Substitutions in a minibinder against phosphoglycerate kinase

The target is a bacterial phosphoglycerate kinase.

Target sequence: MVHRKQASVYDIATLLPHYAGTLVADEMRVLEQLTSSTQRPYAVVLGGSKVSDKLGVIESLATKADSIVIGGGMCFTFLAAQGFSVGTSLLEDDMIEVCRGLLETYHDVLRLPVDLVVTEKFAADSPPQTVDVGAVPNGLMGLDIGPGSIKRFSTLLSNAGTIFWNGPMGVFEFPAYAAGTRGVAEAIVAATGKGAFSVVGGGDSAAAVRAMNIPEGAFSHISTGGGASLEYLEGKTLPGIEVLSREQPTGGVL

Starting binder sequence: MDEEDEDEDFSSAGDWFRYYLERNAGDREALEAMRDALENSGGSLRRIFERILRRYLEEDDDDQ

The predicted pose of the binder on its target:
Amino acid sequence: MVHRKQASVYDIATLLPHYAGTLVADEMRVLEQLTSSTQRPYAVVLGGSKVSDKLGVIESLATKADSIVIGGGMCFTFLAAQGFSVGTSLLEDDMIEVCRGLLETYHDVLRLPVDLVVTEKFAADSPPQTVDVGAVPNGLMGLDIGPGSIKRFSTLLSNAGTIFWNGPMGVFEFPAYAAGTRGVAEAIVAATGKGAFSVVGGGDSAAAVRAMNIPEGAFSHISTGGGASLEYLEGKTLPGIEVLSREQPTGGVL
Amino acid sequence: MDEEDEDEDFSSAGDWFRYYLERNAGDREALEAMRDALENSGGSLRRIFERILRRYLEEDDDDQ
Repeated sequence: MVHRKQASVYDIATLLPHYAGTLVADEMRVLEQLTSSTQRPYAVVLGGSKVSDKLGVIESLATKADSIVIGGGMCFTFLAAQGFSVGTSLLEDDMIEVCRGLLETYHDVLRLPVDLVVTEKFAADSPPQTVDVGAVPNGLMGLDIGPGSIKRFSTLLSNAGTIFWNGPMGVFEFPAYAAGTRGVAEAIVAATGKGAFSVVGGGDSAAAVRAMNIPEGAFSHISTGGGASLEYLEGKTLPGIEVLSREQPTGGVL
Repeated sequence: MDEEDEDEDFSSAGDWFRYYLERNAGDREALEAMRDALENSGGSLRRIFERILRRYLEEDDDDQ
């Protein structure tokens, strides 16, 4: 088995430069709205499994956003950095010190869960229980953010003028651990209905939107750029943009 | 390229599942308990998780 990113905007652009120019240009306008001339307050919602996958985007957007909400499996490394025991939750041990530094530098921007949904086994039918972040039992793993966290994050999102969401808040594929992701998605939809510019990024977030039967039109934009979208938000030059600017045949360089 | 393999490799839930597989590496009884728990589960990714687990169990057997 081999790892491979889904077909990205860059991959399409290198193969079909004539047609990909319009698609890339539209995606780039959305991404630029997330980094320049944003309607404030600007809220970022980050989830997914790993801090290491989001570190660059956290550091880039922490200087631009008014809030960065942290959920998903990555939240446990931040909670461990705050000194909480996280039971058997997903933990990147080698990222704890990095997270402590981020909390020290960006405490005004980072927003962490206050409660969690925990359980004994990584399985859809493992019985859930809600605990405060300081009360995770040894031997239990967190699979979702709790209802107190959902309420706090929803309140924050309700006032936003711009929202970027990338990554689920828990293991939404298991119904008992879908409430965090659903709550955040619904808060973003509500804010969008009140005029917020909302962008859903990443394949997992898009999959969650579809699994929850939320119409895609309930958000301002659903990005299909995958890793390229995160790289742009980190401040990197997107390879697809350079390729389109030159009118391929140089898309195969390197 | 195998599209189902790409889904396993990039999914947040797949990362969570791999994390717990690795914590139980070398403990066949624990891995079989994980398999049994997944077989009792519903969900959109159950079949993908079962494939990941099967590869782990086959690799353990081959290492002997």

All structures and binding effects described here are computed, and would need experiments to confirm them.

What does W16F/R55Y do to the starting binder? It brings a large predicted loss. W16, on the binder's first helix, nestles among target G73, F76, L90, F122, G142, L143 and V171, while R55 on the third helix only grazes target M1. The mutant cannot be placed reliably on the target. A smaller ring probably fills the hydrophobic pocket poorly, though R55Y may contribute.

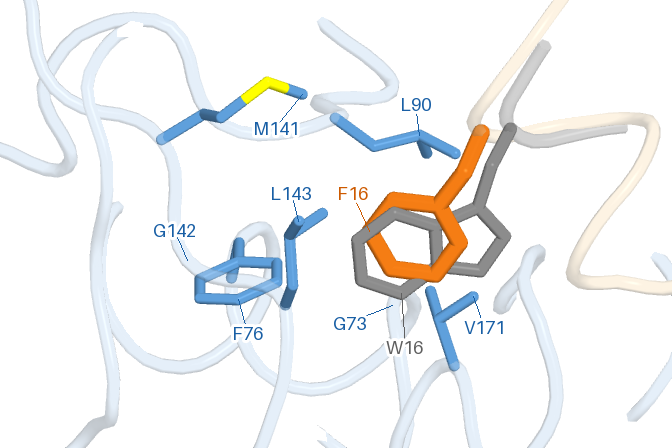
W16F near target F76, L90, L143 and V171, with the old side chain gray, the new one orange and target residues blue. Throughout, dashed lines are the polar contacts of just the one model drawn; a bond that most other predictions lack is treated as absent in the text.

How does S12H/D15Y, on the first helix, fare? Predicted binding is essentially unchanged, and the starting design stays. H12 keeps serine's contacts with target P168 and D204, reaches F172 and hydrogen bonds to E173. Y15 gives up a hydrogen bond to target S49, but touches L90 and removes a negative charge near D53. These changes may offset one another.

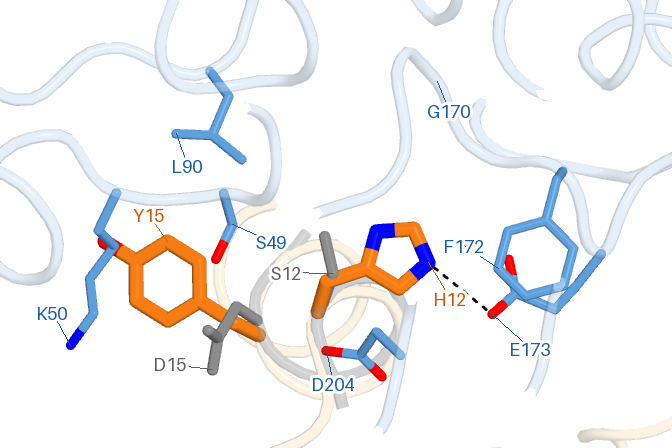
S12H/D15Y with target S49, K50, L90, F172, E173 and D204.

What comes of F10Y/A37V? A predicted gain makes it the best design so far. On the second helix, A37 only brushes target A123, whereas V37 rests against F122, A123 and F174. The binder shifts, and its F49 leaves those two target rings. Loop position 10 has no lasting contact before or after, so valine's added hydrophobic bulk is the likelier cause, though this pair alone cannot show it. Both substitutions carry forward.

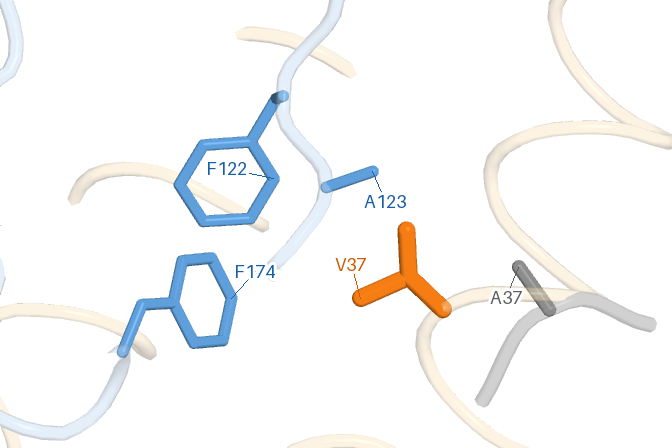
A37V beside target F122, A123 and F174, with the old binder laid onto the new pose.

And if D36R reverses a charge on the second helix? The result is a predicted gain, and R36 is kept. D36 has no steady partner, while arginine just reaches target D125. The contact is light, but a positive charge plausibly suits this acidic neighbor better than a negative one.

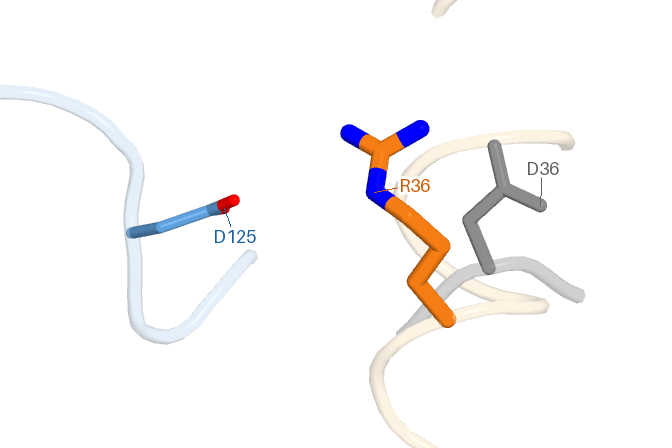
D36R near target D125.

What is the effect of W16H/E29D? It gives a predicted loss against the best design so far. H16 still meets target L90, F122 and V171, but loses G73, F76, G142 and L143. On the second helix, the shorter D29 only skims target K121, which E29 lies against. Either retreat could matter.

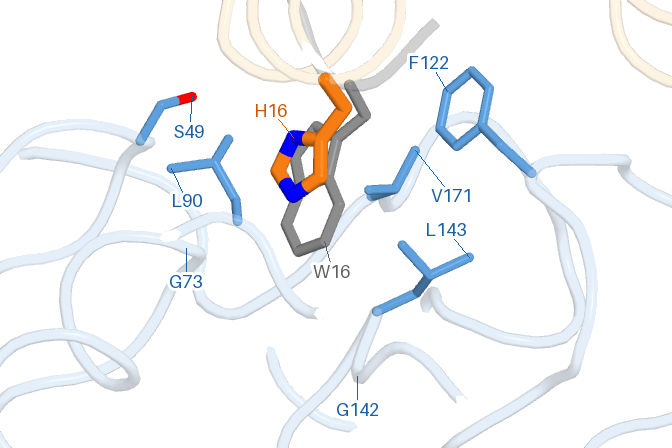
W16H among target G73, L90, F122, G142, L143 and V171.

How does the first helix take Y19H? The predicted loss is large. Y19 lies against target L90 and hydrogen bonds to the backbone of S89 and L91. H19 keeps L90 but turns toward target S49 and K50, and as the binder shifts, its Y20 loses a bond to target T88. Tyrosine's longer reach seems to help seat the helix along this target loop.

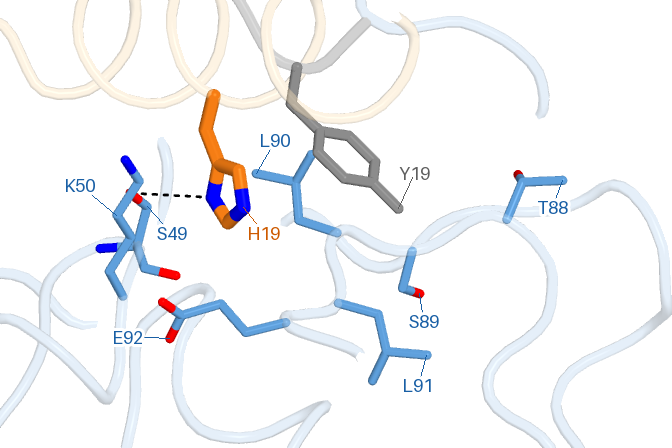
Y19H with target S49, K50 and T88 through E92.

What about S11P/Y19F? This pair shows a large predicted loss, with no dependable bound arrangement. It removes the hydroxyl groups that link binder loop residue S11 to target E173 and binder Y19 to the target backbone. Proline also restricts the loop, so the damage cannot be assigned to one substitution.

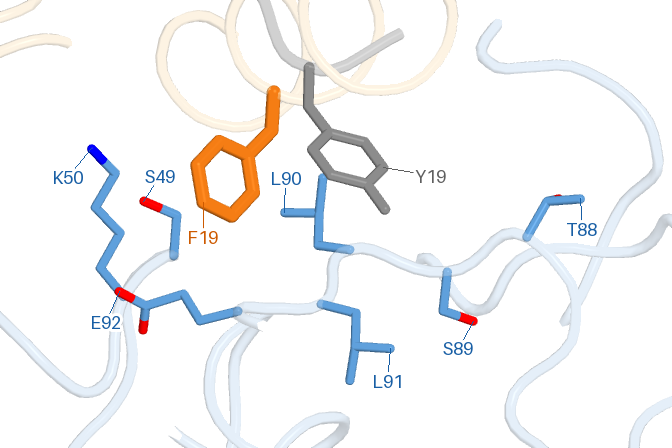
Y19F near target S89, L90 and L91.

What happens when V37A restores the original alanine? There is a predicted loss. A37 touches target A123 but no longer F122 or F174. Binder F49 returns to target F122, while binder Y10 and S11 lose their respective partners, target D204 and E173. This single reversal supports a contribution from valine itself, probably through hydrophobic packing.

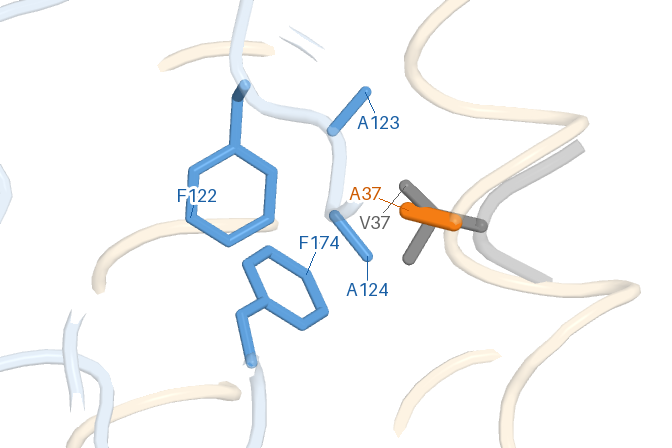
V37A beside target F122, A123 and F174.

Where does L45M, on the third helix, lead? To a large predicted loss. L45 leans on target E173, and methionine keeps that contact while adding F174. The contacts do not explain the result.

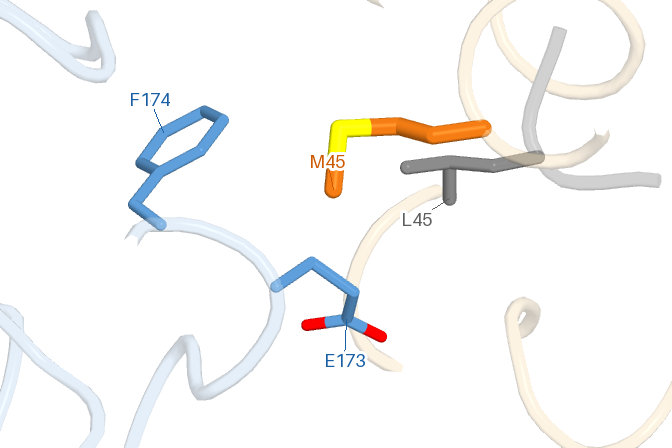
L45M with target E173 and F174.

What does W16H do by itself? It produces a predicted loss. Histidine retains target L90, F122, L143 and V171 but lets go of G73, F76 and G142. Binder Y10 also leaves target D204, and binder Y20 loses its bond to target T88. The pocket appears to need tryptophan's broad, mostly nonpolar surface.

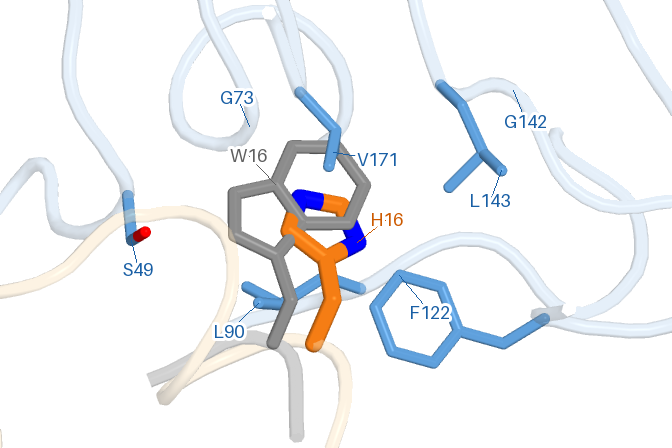
W16H with target G73, L90, F122, G142, L143 and V171.

How does E4K/Y20F compare with the best design so far? It comes out as a predicted loss. On the first helix, F20 preserves tyrosine's packing with target F122 and M141 but cannot hydrogen bond to the backbone of T88 and L90. Loop position 4 has no stable target contact either way. The missing hydroxyl is a plausible cause, although the charge reversal cannot be excluded.

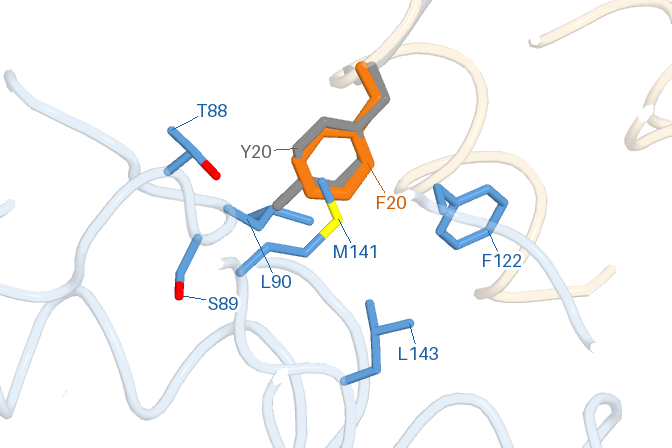
Y20F near target T88, L90, F122 and M141.

What follows from A13F on the first helix? A predicted loss follows. A13 lightly touches target F122, V171 and E173, and phenylalanine presses against these and F174. Meanwhile, binder Y10 parts from target D204, and binder S11 loses its hydrogen bond to target E173. The bulky ring may gain its contacts at the expense of the neighboring binder loop.

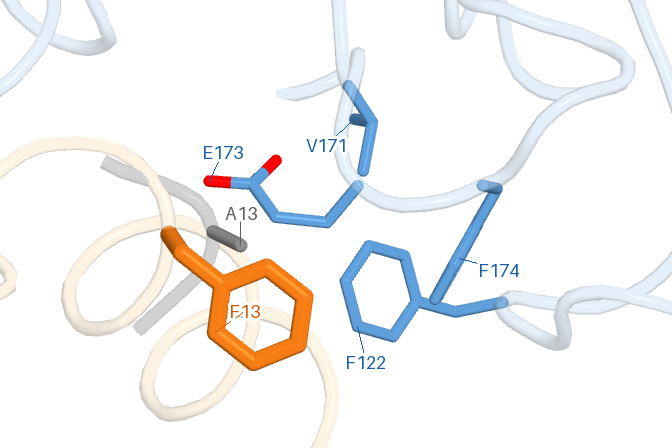
A13F among target F122, V171, E173 and F174.

How do the substitutions in Y19H/F49A work out together? They yield a large predicted loss. H19 hydrogen bonds to the target backbone at T88 and S89 instead of S89 and L91. The binder moves, and its Y20 loses its bonds to target T88 and L90. Position 49, on the third helix, has no steady target contact in either design. Y19H alone is similarly costly, so it could account for the outcome.

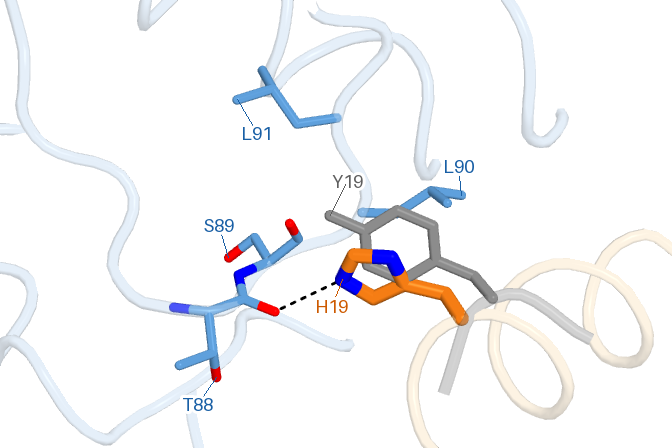
Y19H beside target T88, S89, L90 and L91.

What does A33T/N40E do on the second helix? It delivers a predicted gain and becomes the best design so far. T33 sits against target K121 as alanine does, and neither residue at 40 holds a target contact. Elsewhere, binder S12 gains a backbone hydrogen bond to target S49, and binder Y19 and Y20 gain packing with target S89 and K121 while losing bonds to L91 and T88. A subtle reseating may help, but neither substitution can be singled out.

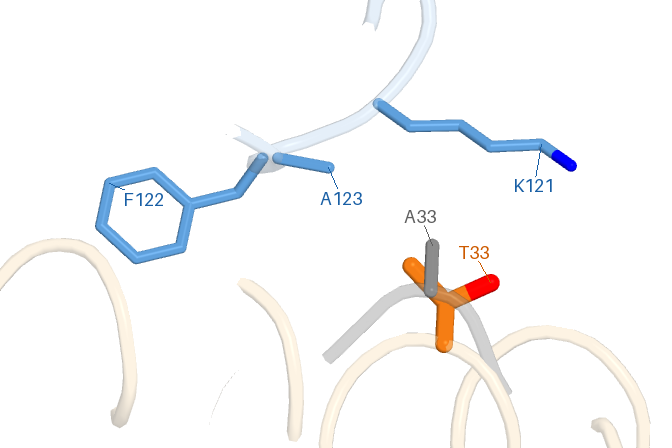
A33T with target K121, F122 and A123.

And R23N, on the first helix? It causes a large predicted loss. R23 lies along target T88, which the shorter asparagine fails to hold. Binder Y19 loses its bond to target S89, and binder S12 trades target G48 and S49 for G170 and F172. Arginine's length may steady the whole helix against the target.

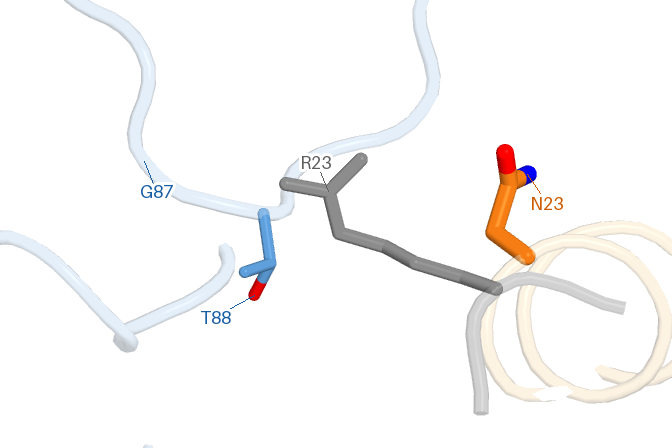
R23N near target G87 and T88.

What results from S11L/Y19L? The mutant suffers a large predicted loss, and its position on the target is uncertain. Leucine side chains cannot replace the hydrogen bonds from binder S11 to target E173 or from binder Y19 to target S89. Hydrophobic bulk is probably insufficient at one or both positions.

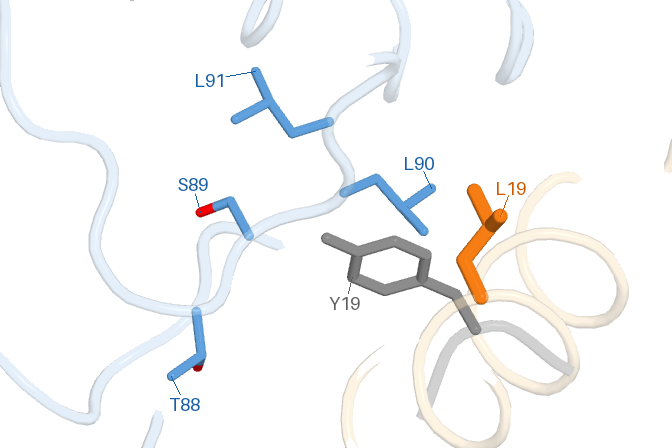
Y19L beside target T88, S89, L90 and L91.

How does S11P/W16H turn out? As a large predicted loss, without a trustworthy model of the complex. Binder S11 can no longer offer its hydroxyl to target E173, and the pocket-filling tryptophan is gone. W16H alone costs less in an earlier design, which suggests that proline adds harm.

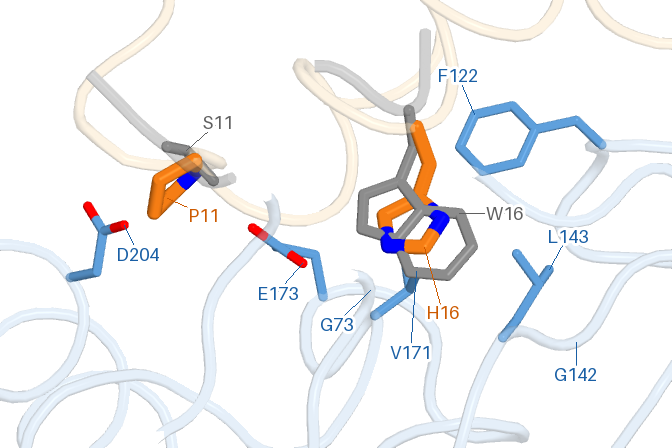
S11P/W16H with target G73, F122, L143, V171, E173 and D204.

What does A13F/Y19H bring? A large predicted loss, with placement too uncertain to read new contacts. The pair adds bulk where binder A13 grazes target F122, V171 and E173, and removes the tyrosine that holds target S89 and L90. Each substitution is unfavorable alone in an earlier design, so both may contribute.

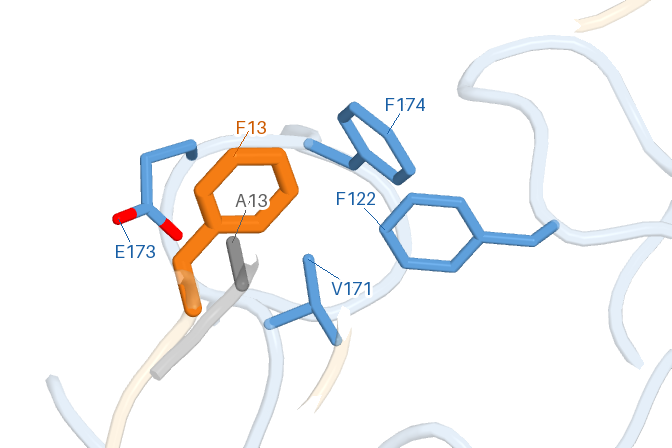
A13F near target F122, V171, E173 and F174, with the mutant laid onto the earlier design's pose.

Which design is best overall? The one carrying F10Y/A33T/D36R/A37V/N40E, with a large predicted gain over the start and a confidently modelled interface.

Final binder sequence: MDEEDEDEDYSSAGDWFRYYLERNAGDREALETMRRVLEESGGSLRRIFERILRRYLEEDDDDQ

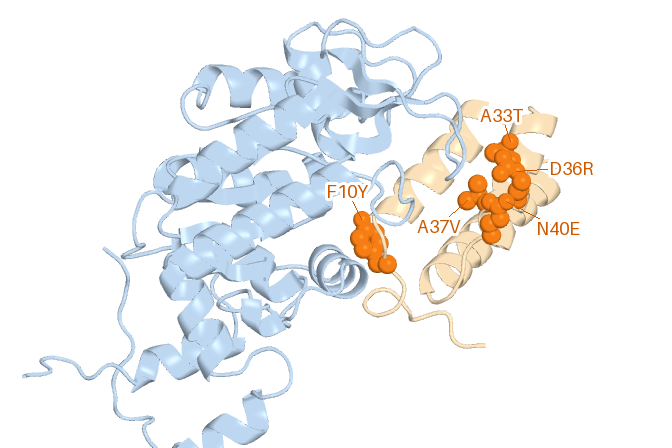
The whole final complex, with the target pale blue, the binder pale orange and side chains that differ from the start as orange spheres.

What does this target want from a binder? The predictions favor a first helix with tryptophan at 16, filling the target pocket around F76, L90, F122 and V171, and tyrosine at 19, hydrogen bonding to the target backbone at S89. They also favor a long arginine at 23 against target T88 and a small alanine at 13. Binder S11 and Y20 look worth keeping, though both are changed only in pairs.

On the second helix, the predictions favor valine at 37 against target A123 and F174, and arginine at 36, which forms a salt bridge with target D125 in the final model. Binder T33 and E40 are supported only together, and leucine is preferred to methionine at 45. The changes to avoid are smaller side chains at 16, 19 or 23, a bulky ring at 13 and probably proline at 11. Touching more of this target does not by itself improve predicted binding.